# Side-chain substitutions in a minibinder against an Aquibium DUF3828 protein

The site on this DUF3828 domain-containing protein from Aquibium posed a mixed chemical problem. Aromatic rings lay among numerous aspartates and glutamates, beside loops with exposed backbone. A binder had to cover the nonpolar surfaces while making up for any water it displaced from the polar groups around them.

Target sequence: MKFVLAASLLFASAFAAQAGPAADAVAAFYKNPDVAFDADQRDRFVDPARALLDANDRLWEEQQEACIGFSFVIDGQDWDEDEIASTLELSESVQGDGAIVMARFSNFGETRTLEWTLERSGRAWRVADVMSLQGDWRLSELTCGG

Starting design, a three-helix minibinder of 76 residues: MTEKEEKIKEILLDYIAQAAEPGGPVPNNIVLAKLEKDVEASGNPELLELLKEADRLFKQRVKERIRRRKEEEEEQ

Computed backbone of the complex, before any changes:
Amino acid sequence: MKFVLAASLLFASAFAAQAGPAADAVAAFYKNPDVAFDADQRDRFVDPARALLDANDRLWEEQQEACIGFSFVIDGQDWDEDEIASTLELSESVQGDGAIVMARFSNFGETRTLEWTLERSGRAWRVADVMSLQGDWRLSELTCGG
Amino acid sequence: MTEKEEKIKEILLDYIAQAAEPGGPVPNNIVLAKLEKDVEASGNPELLELLKEADRLFKQRVKERIRRRKEEEEEQ
């Protein structure tokens, strides 16, 4: 009978930095920023952000105008997809059913830092608000006339 | 053409004029996304052709902006 010594190997689990579930919900917008304005994807949002986006849709439907005049995902009118993808950093801070996700990226050489406020609703993290450090705006503070 | 379709045509023509102006502002991409949804739902071939032109010009403006930034980096 052969005696086999089992060598215990400590597998250092070197996680590549894994974004948590709230950060994953934000990351999806940086893969396709236009999703933020798709009414079929509106369940990704809760109030107050959801209410603003719904009001923006109603303004367009009724008057062909928009009260959100830029992409709040990238804090701008247009983006360099490769630059954003290569520079994006997300950090998640969770407390109970609330989360803050900080998104930092560069677009056309300009650094942006956005604060995404999320709430857990059932099994999903949904966006309640977004604020830009450099743009000095917050979605919940925008108004959609009338 | 309906009243809504006439308004959409005016917006598309204005968008195209803004996007075609060299050195002019980048047009609002939120407007373009909204137009795409309505024009596709309408099925109006004239509006579909205007949408294609608006989209082409927007993409051209983004490429130009990327090119200019690369040139600025090379001139340091």

All structures and outcomes were computed rather than measured, each effect coming from a comparison of predicted interfaces. Each trial modified the best design so far, called the parent sequence, and its substitutions were carried forward only if they improved on it. Target residues are identified as such below, and all others belong to the binder.

## Trial 1: V62A/I66L

In helix 3, V62 rested against target D78, and I66 against target D80 and F108. The substitution set V62A/I66L was predicted to underperform the parent sequence. Neither new residue kept a lasting contact with the target. Alanine was probably too short to reach, and leucine may have branched in the wrong place, although the two effects could not be separated.

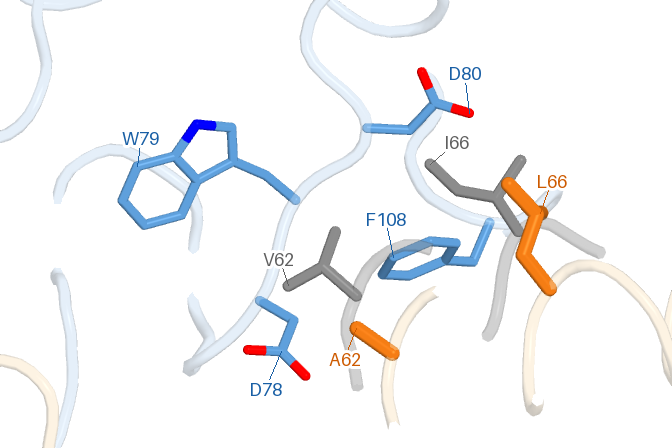
V62A/I66L near target D78, W79, D80 and F108, with old side chains in gray, new ones in orange and target residues in blue. Dashes in these pictures mark polar contacts in a single prediction; a bond that most other predictions lack is treated as absent in the text.

## Trial 2: K34M

K34 in helix 2 formed a salt bridge with target D57 and lay against target W60. With K34M applied, predicted binding was enhanced, and this design became the parent sequence. Methionine gave up the salt bridge but stayed on the tryptophan. Elsewhere, the N29 backbone gained a hydrogen bond to target Q77, and K37 paired with target D40. Holding a charge beside the indole ring may have cost more in desolvation than the salt bridge repaid.

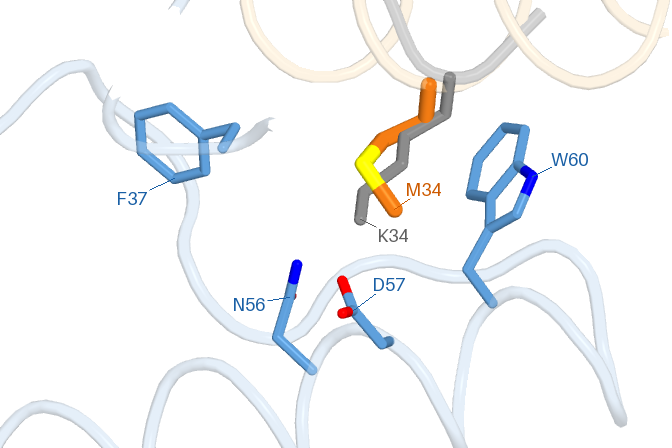
K34M beside target F37, N56, D57 and W60.

## Trial 3: F58E

F58 in helix 3 leaned on target D78. Carrying F58E, the modelled complex appeared about as stable as that of the parent sequence, which was retained. The glutamate placed a like charge near target D78, and R65 lost its salt bridge to that residue, while N29 gained a hydrogen bond to the backbone of target Q77. The contacts did not clearly explain why the repulsion was tolerated.

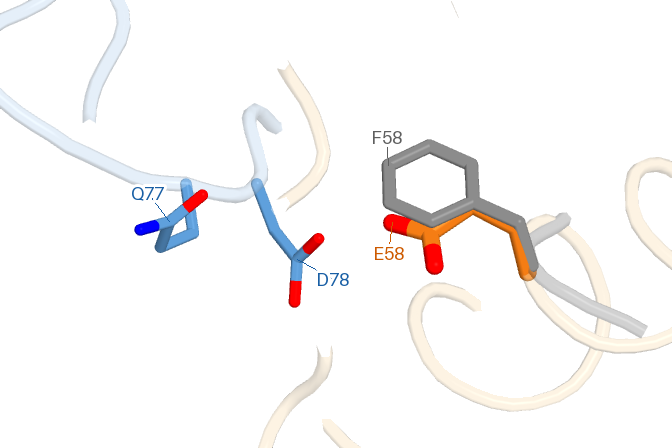
F58E beside target Q77 and D78.

## Trial 4: D38H

The binder's D38, in helix 2, was hydrogen-bonded to target W60. Edited by D38H, the binder was expected to bind less strongly. Histidine bonded to target E61 instead, the M34 backbone took up a bond to target W60, and the N29 backbone lost its bond to target Q77. Aspartate, a good acceptor for an indole NH, may have held helix 2 in a more favorable position.

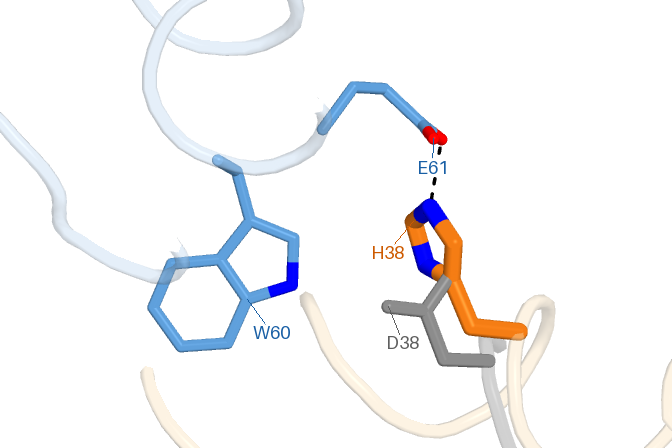
D38H with target W60 and E61.

## Trial 5: K37M

K37 in helix 2 formed salt bridges with target D38 and D40. The substitution K37M roughly matched the parent sequence in the predictions and was not kept. Methionine settled against target F37 and D38. Nonpolar contact probably made up for the lost ion pairs, which often contribute little when exposed to water.

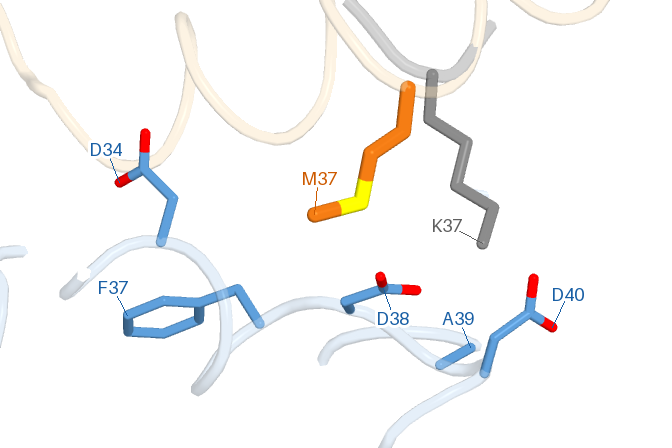
K37M near target F37, D38 and D40.

## Trial 6: K63Q/R69K

In helix 3, K63 had no regular partner on the target, whereas R69 paired with target E83 and lay over target F108 and G109. With K63Q/R69K applied, predicted binding was essentially maintained, and the parent sequence stood. Q63 also stayed clear of the target, and K69 kept only the contact with target F108. This suggested that the salt bridge at this end of the helix was dispensable.

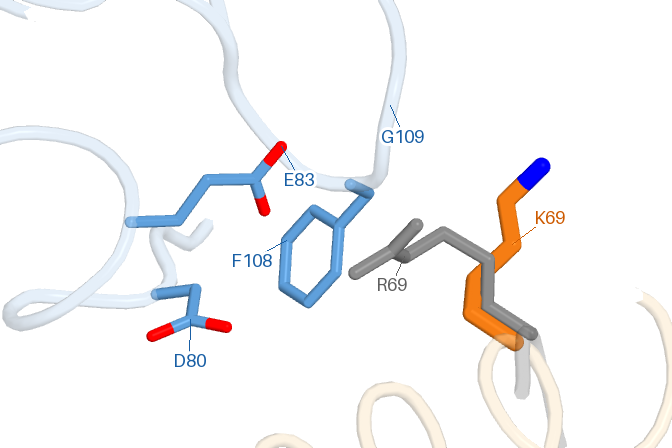
R69K near target E83, F108 and G109.

## Trial 7: K4E/N28F

K4 in helix 1 touched target Q64, and the loop residue N28 only grazed target G69, F70 and Q77. Carrying K4E/N28F, the modelled complex appeared far less stable than that of the parent sequence. E4 made no lasting contact. F28 pressed against the residues that asparagine had grazed, but N29 lost its backbone bond to target Q77, and I30 left target F70 and S71. The bulky ring may have displaced its neighbors, and the acidic surface may have repelled the glutamate. Either could have caused the loss.

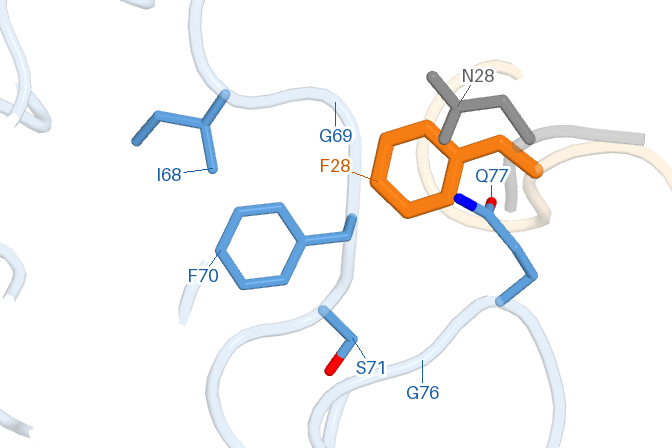
N28F among target G69, F70, S71 and Q77.

## Trial 8: P27A/N28D

P27 lightly brushed target Q77, as N28 did target G69, F70 and Q77. Edited by P27A/N28D, the binder was expected to bind less strongly. A27 remained marginal to the interface, and D28 sat against target G69. Removing proline may have loosened the loop, or aspartate may have been costly to desolvate there, but the contacts offered no clear explanation.

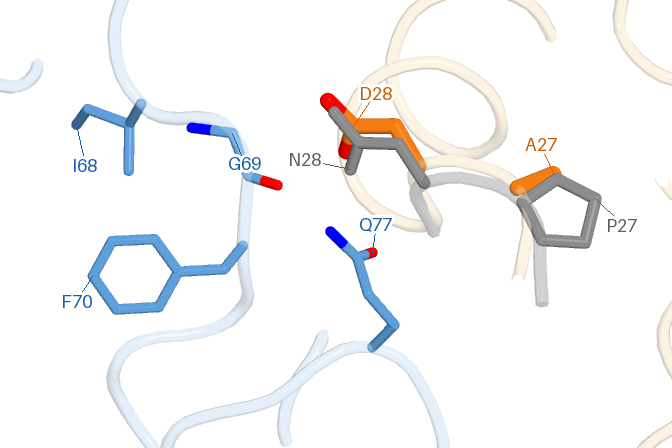
P27A/N28D near target I68, G69, F70 and Q77.

## Trial 9: I8M/R65N

I8 in helix 1 made glancing contact with target W60 and Q64. R65 in helix 3 lay against target D78 and F108, forming a salt bridge with the aspartate. The set I8M/R65N was predicted to underperform the parent sequence by a wide margin. M8 had no stable contact, and N65 offered only a hydrogen bond to target D78. Links from N29 to target Q77, F58 to target D78 and R69 to target E83 were also lost. The loss of arginine's reach and charge was a plausible cause, though I8M may have contributed.

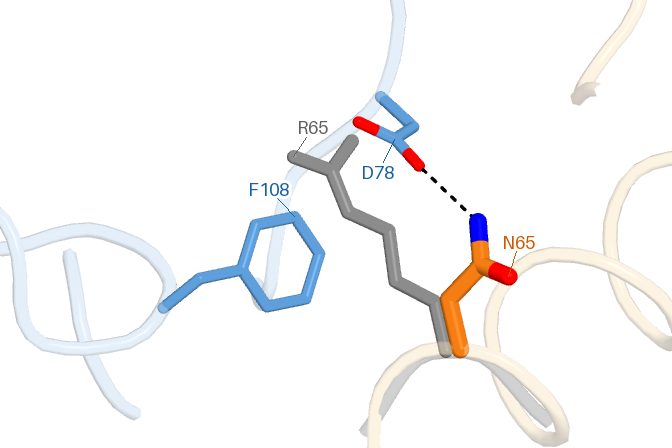
R65N with target D78 and F108.

## Trial 10: K4R/I11K

K4 and I11, both in helix 1, rested on target Q64. With K4R/I11K applied, predicted binding was enhanced, and both substitutions joined K34M in the parent sequence. R4 formed a salt bridge with target E61. K11 stayed against target Q64, hydrogen-bonded to its backbone and paired with target E65. In addition, I8 closed on target Q64, and N28 bonded to the backbone of target I68. Long cationic side chains seemed to suit this acidic stretch, although neither substitution was tested alone.

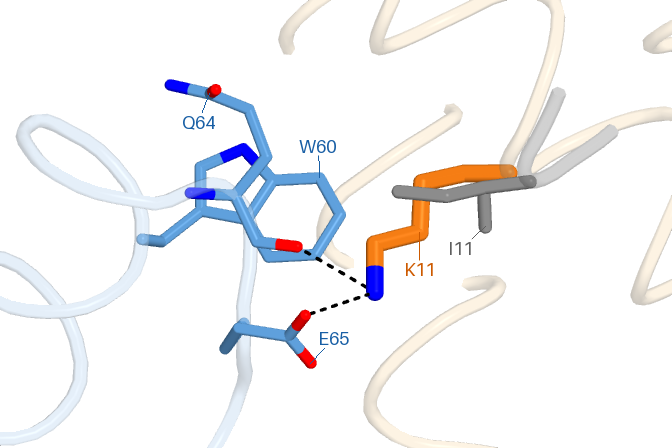
I11K beside target W60, Q64 and E65.

## Trial 11: N28S

N28 now had a hydrogen bond to the backbone of target I68 and lay against target G69. Carrying N28S, the modelled complex appeared less stable than that of the parent sequence. Serine bonded instead to target Q77 and the backbone of target G69, while V26 drew away from target Q77 and V31 from target W60. The shorter side chain may have found its new partners at the expense of neighboring packing.

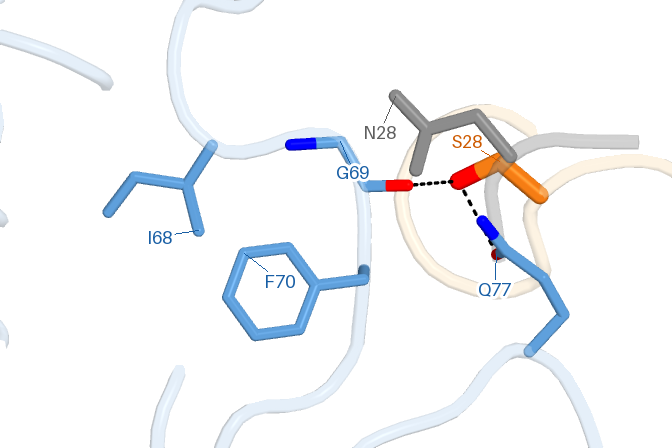
N28S near target I68, G69, F70 and Q77.

## Trial 12: N28D/I30M

N28 engaged target I68 and G69, and I30 in helix 2 nestled among target F37, I68, F70 and S71. Edited by N28D/I30M, the binder was expected to bind less strongly. D28 touched target G69 and Q77 but lacked the backbone hydrogen bond. M30 kept both phenylalanines and reached target G69, while losing target I68 and S71. Aspartate lacks the amide donor of asparagine, and flexible methionine may have fitted less snugly than isoleucine, so either change could have been responsible.

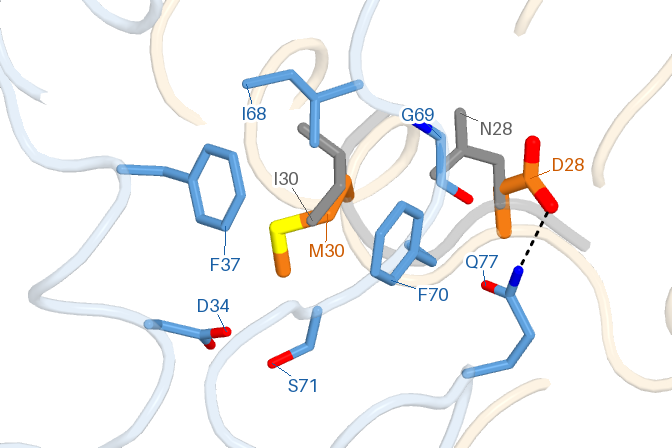
N28D/I30M among target F37, I68, G69, F70, S71 and Q77.

## Trial 13: K7R/N29H

K7 in helix 1 lay on target Q64. N29, at the start of helix 2, touched target Q77 and W79 and bonded to the glutamine through its own backbone. The set K7R/N29H was predicted to outperform the parent sequence and was carried forward. R7 stayed on target Q64. H29 preserved the contacts of asparagine and added packing and a hydrogen bond with target D34, while F58 reached target W79. The imidazole may have helped by spanning more of the site, but a contribution from K7R could not be excluded.

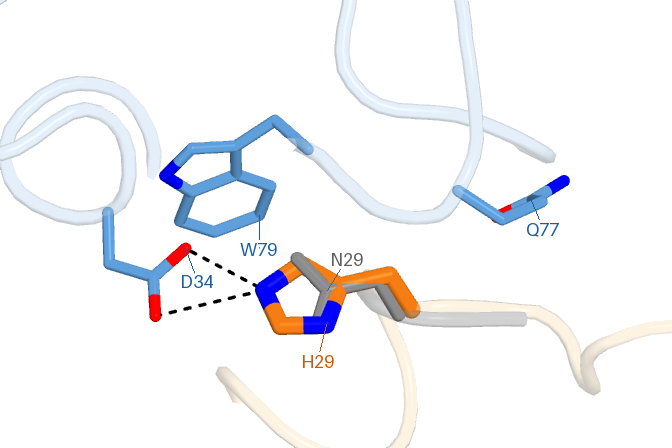
N29H with target D34, Q77 and W79.

## Trial 14: M34I

M34 lay against target W60. With M34I applied, predicted binding was roughly maintained, so methionine stayed. Isoleucine met the same ring, and A33 gained a contact with target D34. The position apparently accepted a branched nonpolar side chain as readily as a linear one.

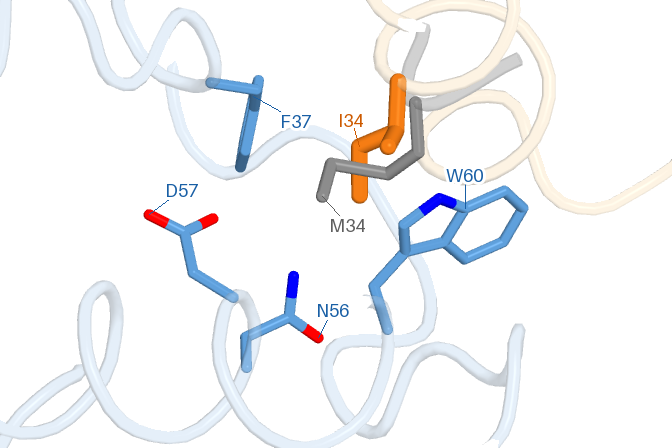
M34I beside target F37, N56, D57 and W60.

## Trial 15: L13D/P27R

L13 in helix 1 had no persistent target contact, and P27 only skimmed target Q77. Carrying L13D/P27R, the modelled complex appeared far less stable than that of the parent sequence. D13 remained off the interface, and R27 formed a salt bridge with target D78. However, V26 lost that aspartate, and I8 lost target W60 and Q64. A charge in place of leucine may have disturbed the binder's own fold, or the loop may have needed the rigidity of proline.

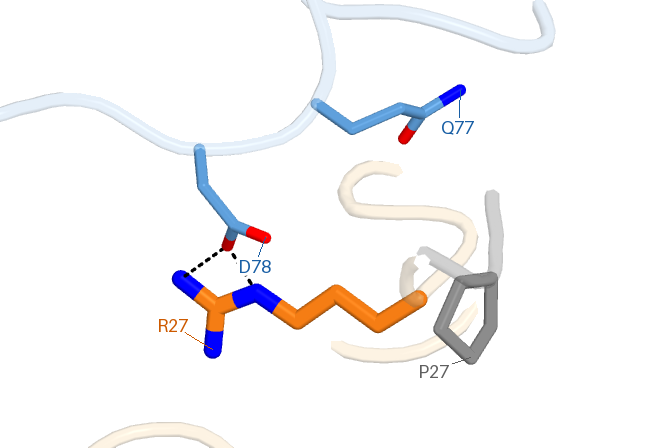
P27R beside target Q77 and D78.

## Trial 16: F58E/V62I

F58 touched target D78 and W79, and V62 also touched target D78. Edited by F58E/V62I, the binder was expected to bind about as strongly, and the pair was not adopted. E58 again brought a like charge near target D78, but R61 now paired with that aspartate, and I62 covered both it and target F108. These gains may have offset the repulsion and the packing lost at I8 and V26.

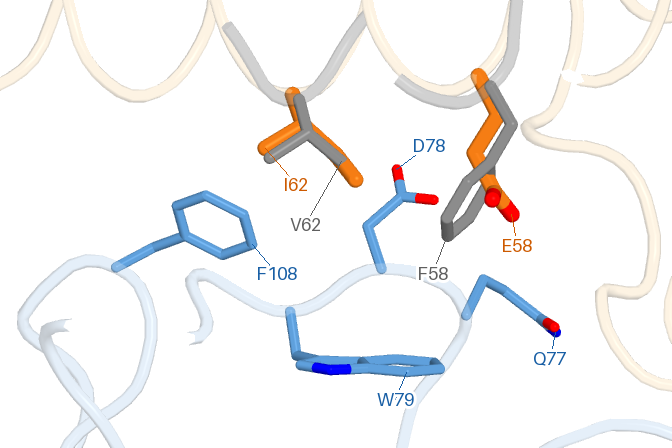
F58E/V62I near target D78, W79 and F108.

## Trial 17: R4E/R65L

R4 paired with target E61, while R65 paired with target D78 and lay against target F108. The set R4E/R65L was predicted to fall far short of the parent sequence. E4 made no lasting contact, and L65 scarcely reached target D78. K11 also lost its salt bridge with target E65, and I8 left target W60 and Q64. Removing positive charge from helices 1 and 3 probably loosened both, although the share of each substitution remained unknown.

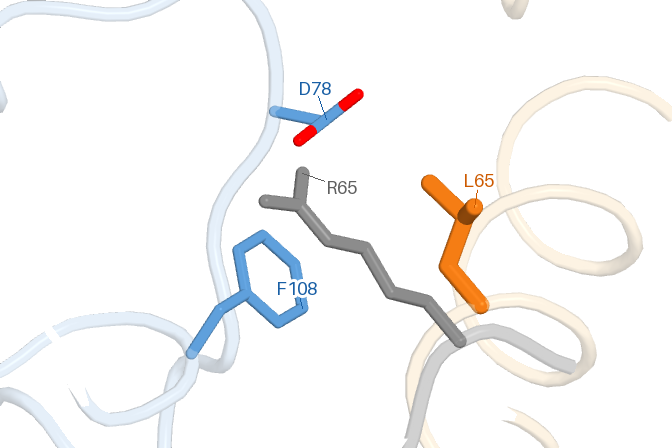
R65L with target D78 and F108.

## Trial 18: M34A

M34 still rested on target W60. With M34A applied, predicted binding was largely maintained, and the parent sequence was kept. Even alanine reached the tryptophan, although K37 lost its packing against target D38. Because methionine, isoleucine and alanine behaved alike, the gain from K34M probably came more from removing lysine than from adding a particular nonpolar shape.

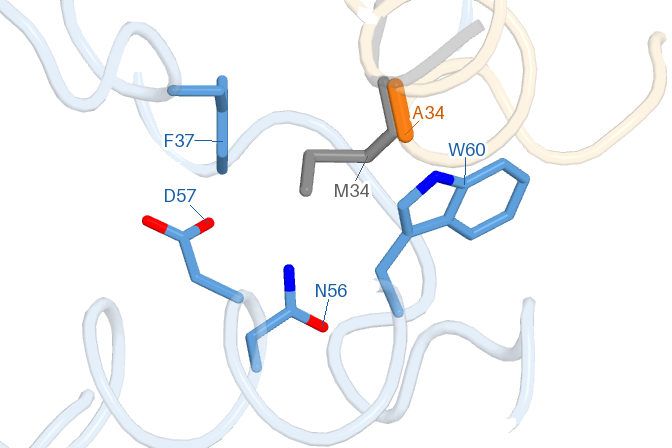
M34A beside target F37, N56, D57 and W60.

## The resulting design

The best design arose in trial 13 and carried K4R/K7R/I11K/N29H/K34M. It was predicted to bind far better than the starting design, and its interface was modelled with confidence.

Final sequence: MTEREERIKEKLLDYIAQAAEPGGPVPNHIVLAMLEKDVEASGNPELLELLKEADRLFKQRVKERIRRRKEEEEEQ

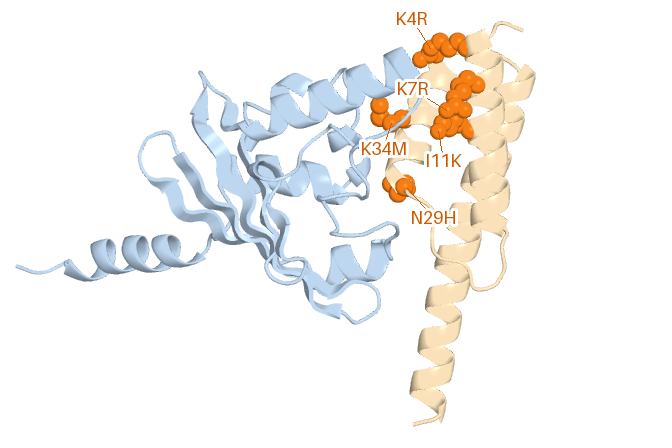
The whole final complex, with the target in pale blue, the binder in pale orange and side chains that differ from the start as orange spheres.

## What the predictions favored

On helices 1 and 3, the predictions favored long cationic side chains facing target carboxylates. R4 and K11 paired with target E61 and E65, while R7 and I8 lay on target Q64, and R65 spanned target D78 and F108. Every design with glutamate at position 4 or without R65 fared far worse, although each carried a second substitution. Branched nonpolar residues also seemed to suit helix 3, with valine or isoleucine at position 62 and isoleucine at 66.

In the loop and helix 2, the favored arrangement was asparagine at position 28 against the target backbone, histidine at 29 reaching target D34, isoleucine at 30 among target F37, I68 and F70, and aspartate at 38 bonded to target W60. Position 34, beside the same tryptophan, preferred a nonpolar residue, with little regard to size among those tried. Positions 37, 58, 63 and 69 tolerated the changes tested.

The predictions argued against lysine at position 34, histidine at 38 and replacement of N28. On the evidence of paired substitutions, they also discouraged acidic residues at positions 4 and 13, shorter uncharged residues at 65, and removal of P27. A new hydrogen bond or salt bridge was no assurance of better predicted binding when neighboring contacts were lost along with it.